Q: What is the target, and where does the binder sit?

A: It is a DUF4878 domain-containing protein from Nocardia terpenica, possibly just one domain of it. An 88-residue minibinder lies against a largely helical surface and nearby loops. All structures and binding outcomes here are computer predictions, not measurements.

Q: The target sequence is: MIGCSESSEASPTQASQSPAAQVSTSKAISDPKSEEALKRRANDFNTLTVAKNWDGAWAFYSQRCQAKVESADSLKSLAEIAMKGRNQQLDPNGVTVRVTGSSAQVVTVDNDPSAPADAMKPRTWTFIDGQWMFDNC

The starting binder, our first baseline, is: MEEERVYDFNKRDPEEFIRSLFSYRIDNKSYLRKINEGLKVIGVLVKKIRRGSRSYYDFYLLYSDGTVDRIPIRSPKLAEEIYNNLIQ

The two are predicted to dock like this:
């Protein structure tokens, strides 16, 4: 496993697992502020919300948004209102990002036929302390 | 112990809560902007906080884009009146 040791050895912060095709992928993995890193973070977040894992999703919230929403239980209550009558179908290949400095707007395609038009409005993410955080509150 | 309640607009008249805000002249510029942009209020989050013999109420509007607005109500008596109307 080549490029893995260098990228993954930001002082043993992660064990690299990258398979053979290592062109620009290694650089994207090592750059946590890249569009690719944001898309990966957004897909991880989307997977948690589709699974209704609000404790996991809560960890993606910026400290600013956590202070505003105040708890994962409040997030669960709000999310249950928002998702009433819906079968969320977030497309992992349908994530579009617009990055401006440390701020980003993220849109994810929702294939739920009952999704309202507002489901496709951009959600705000902010790069904070080395990681893209969900900042849409 | 803090008490937290979420008001589901699908089960209550969301326009009644908004009319209460306007009837007490509680303006919110963010609400007006978001409604003009075509967003909808899809819920109310109410937090009731007990400190000694007094209760305090925080109201939040949940929008269809997942954003939230805090609605500051300076009078504790008015906030309690609005809260009691919501849970009725």
């Amino acid at each position: 496993m080549i490029g893995c040791s260098e990228s993954s050895e930001a002082s043993p912060t992660q064990a690299s697992q990258s398979p053979a095709a290592q062109v620009s992928t290694s650089k994207a993995i090592s750059d946590p502020k890249s569009e690719e890193a944001l898309k990966r973070r957004a897909n991880d977040f989307n997977t948690l919300t589709v699974a209704k894992n609000w404790d996991g999703a809560w960890a993606f919230y910026s400290q600013r948004c956590q202070a505003k929403v105040e708890s994962a239980d409040s997030l669960k209550s709000l999310a249950e209102i928002a998702m009433k009558g819906r079968n969320q179908q977030l497309d992992p290949n349908g994530v579009t990002v617009r990055v401006t400095g440390s701020s980003a707007q993220v849109v994810t395609v929702d294939n739920d036929p009952s999704a309202p038009a507002d489901a496709m409005k951009p959600r705000t993410w902010t790069f904070i302390d080395g990681q893209w955080m969900f900042d849409n509150c | 112990m803090e008490e937290e309640r979420v008001y589901d607009f699908n089960k209550r008249d969301p326009e009644e809560f908004i009319r209460s805000l306007f009837s007490y002249r509680i303006d919110n510029k963010s609400y007006l902007r978001k409604i003009n942009e075509g967003l909808k209020v899809i819920g109310v989050l109410v937090k009731k906080i007990r400190r000694g013999s007094r209760s305090y109420y925080d109201f939040y509007l949940l929008y269809s884009d997942g954003t939230v607005d805090r609605i500051p109500i300076r009078s504790p008596k008015l906030a309690e009146e609005i809260y009691n109307n919501l849970i009725q």

What does L45Y do?

A: Predicted affinity decreases sharply. Binder L45, on strand 2, rests against target S74 and L78, while the tyrosine mutant has no reliable pose. The ring is probably too bulky for this spot.

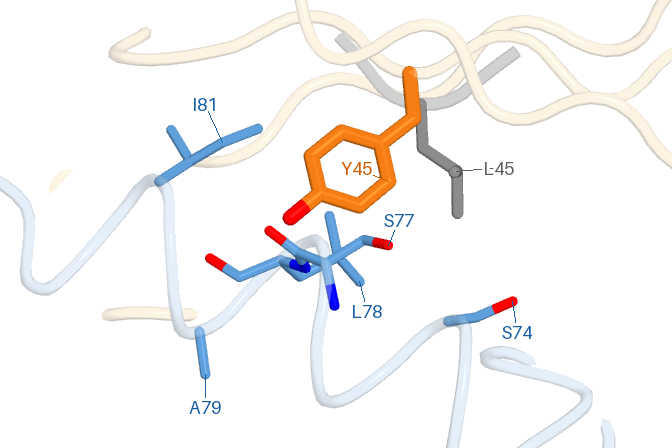
L45Y is overlaid near target S74, S77 and L78, with the old side chain gray, the new one orange and target residues blue. Each close-up shows one of several predicted models, with close polar atoms joined by dashes; the text follows the consensus of the predictions, so the two can differ.

Q: What about E4Y, on strand 1?

A: Predicted affinity is essentially unchanged. The glutamate hydrogen-bonds to target S74, whereas tyrosine bonds to and leans on target E70. One polar contact seems to substitute for another, and E4 stays.

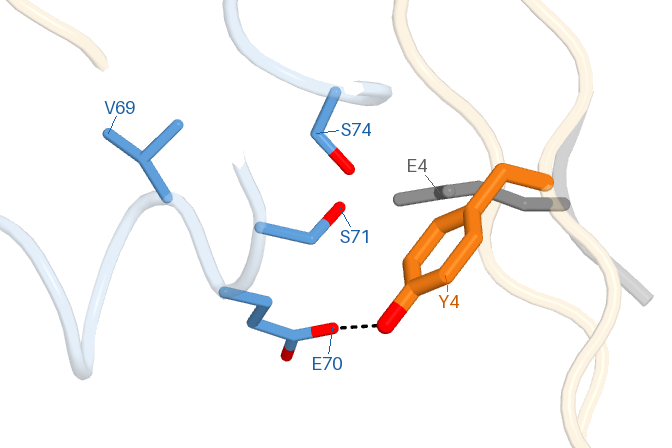
E4Y is shown with target E70 and S74.

Q: And G38A, in a loop?

A: The predicted effect is neutral. Glycine only grazes target D118 and alanine makes no lasting contact, so little appears to be at stake. The baseline stands.

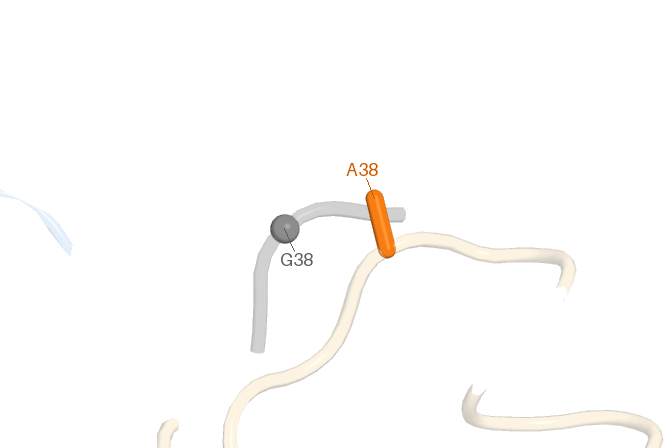
G38A is shown with no target residue close enough to draw.

Q: How does T67S fare?

A: It is a poorer predicted binder. Both side chains touch target C137 from strand 4, but neighboring binder V68 loses its backbone hydrogen bond to target K68 while gaining contact with target V69. Threonine's branching may help keep the strand aligned.

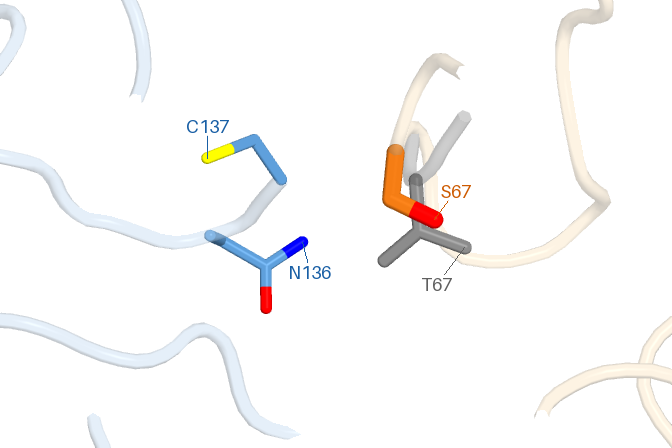
T67S is shown beside target N136 and C137.

Q: What happens with D8F?

A: It is expected to reduce affinity greatly. Binder D8, on strand 1, forms a salt bridge with target K84, and the mutant cannot be placed with confidence. Phenylalanine removes that charge pair and may also crowd the site.

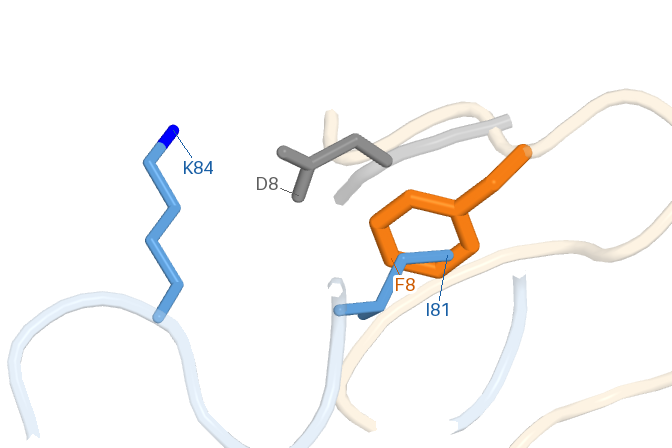
D8F is overlaid near target I81 and K84.

Q: And R70L, on the binder's strand 4?

A: Predicted affinity increases, and this mutant becomes the baseline. Neither residue steadily touches the target, so contacts do not explain the gain.

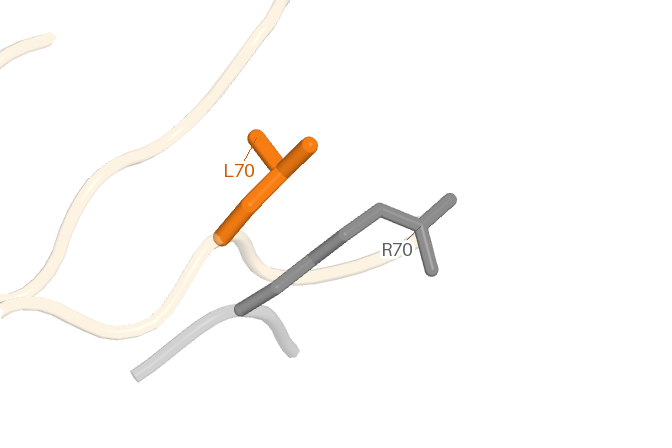
R70L is shown with no target residue in drawing range.

Q: What does E4I do?

A: The predicted effect is negative. In this baseline, binder E4 hydrogen-bonds to target S77, while isoleucine holds no stable contact. Since tyrosine was tolerated, the position seems to favor a hydrogen-bonding group, charged or not.

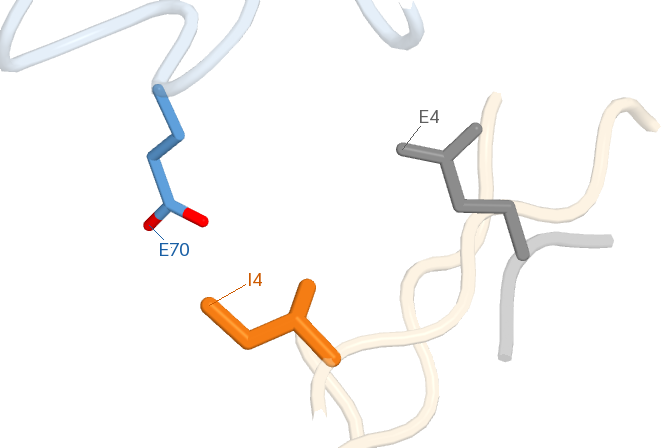
E4I is overlaid near target E70.

Q: How about Y60K, on strand 3?

A: Predicted affinity holds about level, so it is not kept. Tyrosine's hydrogen bond to target E70 gives way to a salt bridge, and lysine lies against target V69 and E70. However, binder E4 and L45 lose contact with target S77, and binder K47 loses its bond to target S74, which may cancel the benefit.

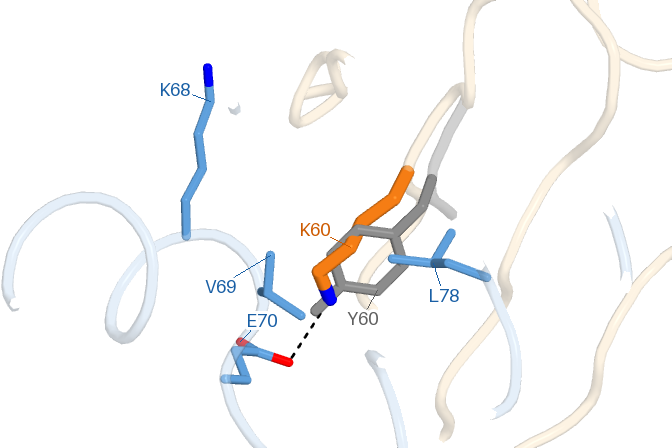
Y60K is shown with target V69, E70 and L78.

Q: And L62I, on the same strand?

A: It is a far poorer predicted binder. Leucine nestles against target L78, I81 and A82, but isoleucine yields no dependable pose. The two are equally large and similarly greasy, so this patch probably cares where the side chain branches.

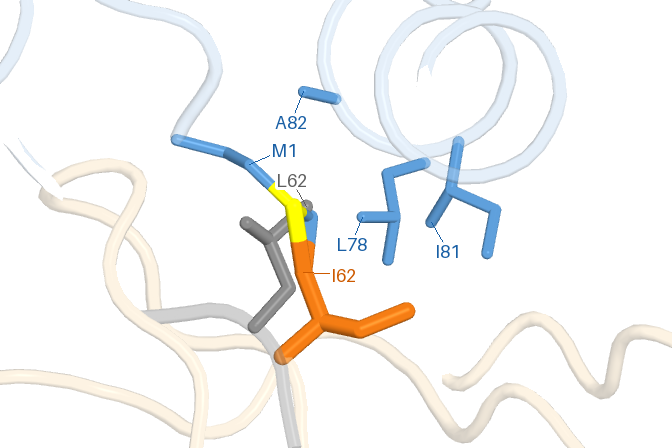
L62I is shown with target L78, I81 and A82.

Q: What comes of G43W?

A: Predicted affinity drops steeply. This strand 2 glycine just brushes target I81, and with tryptophan the binder's placement becomes uncertain. A light contact need not mean spare room, and the large ring likely collides with the helix.

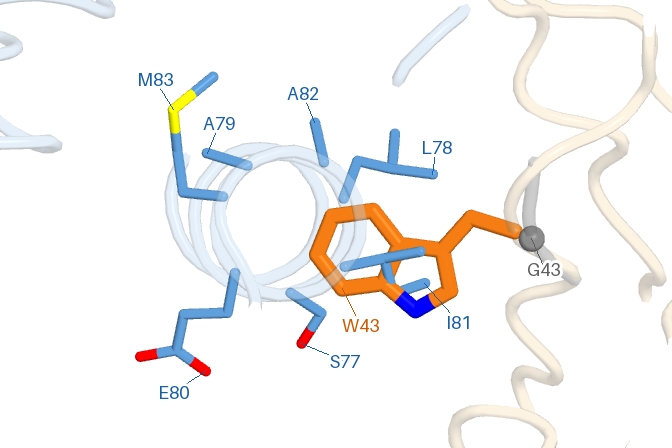
G43W is overlaid near target L78, I81 and A82.

Q: And D8W?

A: The predicted effect is strongly negative. The aspartate pairs with target K84, whereas tryptophan gives no convincing complex. As with phenylalanine, lost charge, added bulk or both could be responsible.

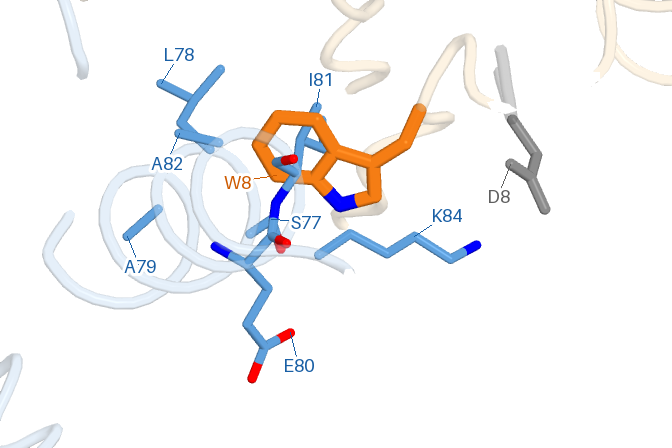
D8W is overlaid near target I81 and K84.

Q: What does Y60I do?

A: It is expected to enhance affinity and joins R70L in the baseline. Isoleucine trades the hydrogen bond to target E70 for nonpolar contact with target V69 and L78. Binder D58 now touches target E70 and binder L70 meets target K68, though binder V68 leaves target L78. Covering the hydrophobic patch seems more useful than either polar option tried here.

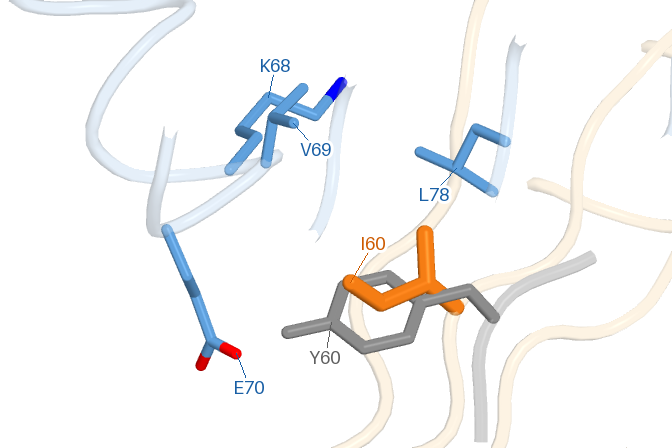
Y60I is shown with target V69, E70 and L78.

Q: How does D8V fare?

A: Predicted affinity increases, and the mutation is carried forward. In this baseline D8 no longer has a steady partner, so there is no salt bridge to forfeit. Valine settles against target I81, although binder K47 loses its hydrogen bond to target S74. A compact nonpolar group may fit where rings did not, but those were tried on earlier baselines.

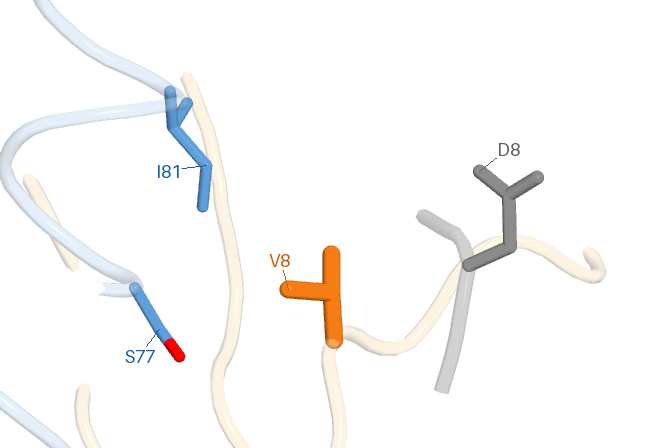
D8V is overlaid near target S77 and I81.

Q: And L61I, on strand 3?

A: This is a better predicted binder and becomes the baseline. Neither side chain has a lasting target contact, and binder L62 even loses touch with target A82. Isoleucine's preference for strands might help, but the contacts offer no explanation.

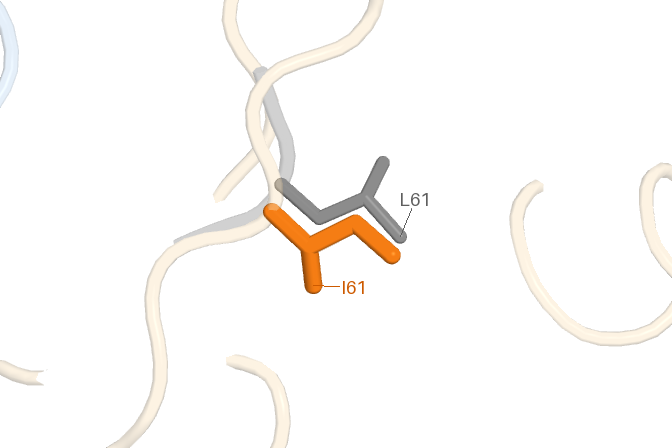
L61I is shown with no target residue near enough to draw.

Q: What about L45D?

A: It is expected to reduce affinity severely. Leucine now covers target S74, S77 and L78, while aspartate leaves no trustworthy pose. Burying a charge is probably costly, and together with the tyrosine result this suggests a need for a medium-sized nonpolar residue.

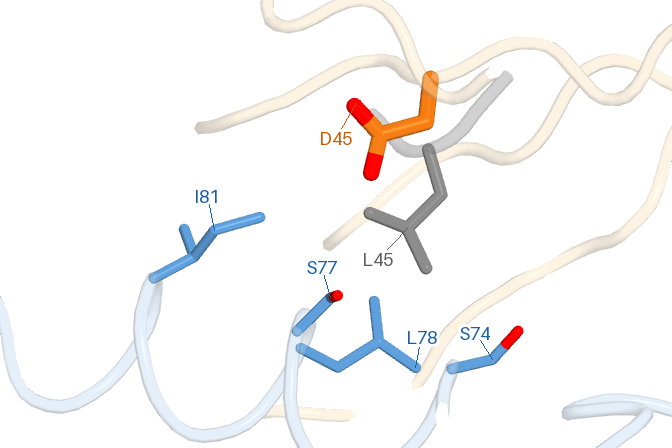
L45D is overlaid near target S74, S77 and L78.

Q: What happens with L70G?

A: Predicted affinity decreases markedly. Binder L70 lies along target K68, a contact glycine cannot keep, and binder I60 also loses target V69. Leucine may cover the lysine's hydrocarbon stem better than arginine or glycine, and glycine may loosen the strand.

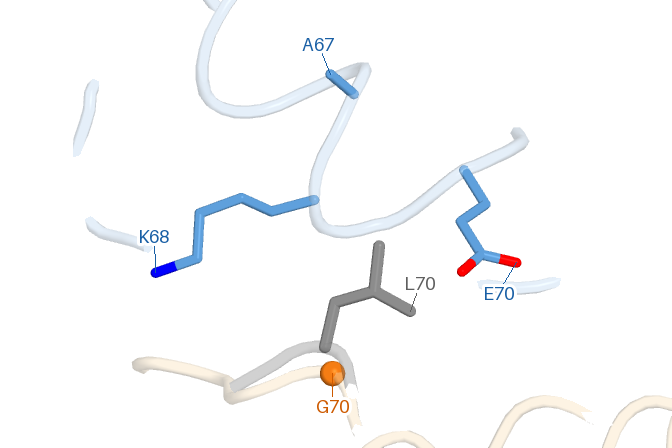
L70G is shown with target A67, K68 and E70.

Q: And I42V, on strand 2?

A: The predicted effect is negligible, so I42 stays. Isoleucine contacts target A82, while the shorter valine only skims target I81. Binder L62 regains target A82, perhaps compensating.

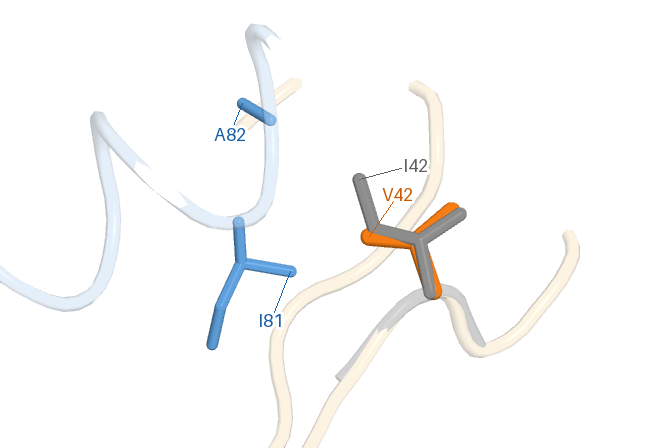
I42V is shown beside target I81 and A82.

Q: Which design comes out best?

A: The one carrying D8V+Y60I+L61I+R70L. It is a far better predicted binder than the start, with a confidently modelled interface.

Its sequence is: MEEERVYVFNKRDPEEFIRSLFSYRIDNKSYLRKINEGLKVIGVLVKKIRRGSRSYYDFIILYSDGTVDLIPIRSPKLAEEIYNNLIQ

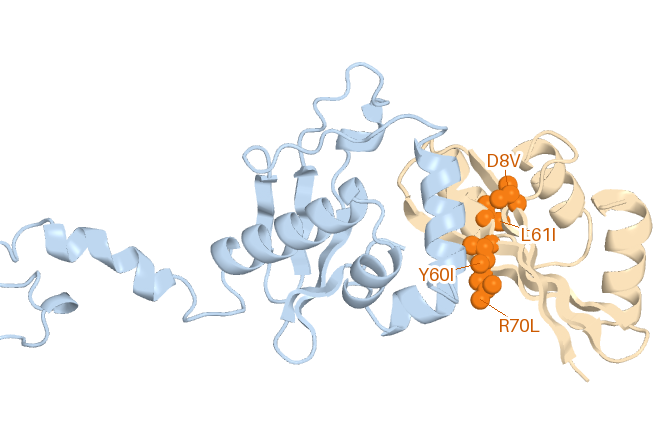
The final complex shows the target in pale blue, the binder in pale orange and the changed side chains as orange spheres.

Q: What does this target want from a binder?

A: The predictions favor closely fitting aliphatic side chains over target V69, L78, I81 and A82. On the binder, that means leucine at 45 and 62, isoleucine at 60, valine at 8, and isoleucine or valine at 42. Binder L70 covers target K68, and isoleucine is preferred at 61 without touching the target.

Polar contacts complete the modelled interface. Binder K47 pairs with target E70, the backbone of binder D65 bonds to target R123 and N136, and that of binder V68 bonds to target K68. Threonine is favored at binder position 67, and a hydrogen-bonding side chain at 4.

The predictions argue against large rings at binder positions 8, 43 and 45, aspartate at 45, isoleucine at 62 and glycine at 70.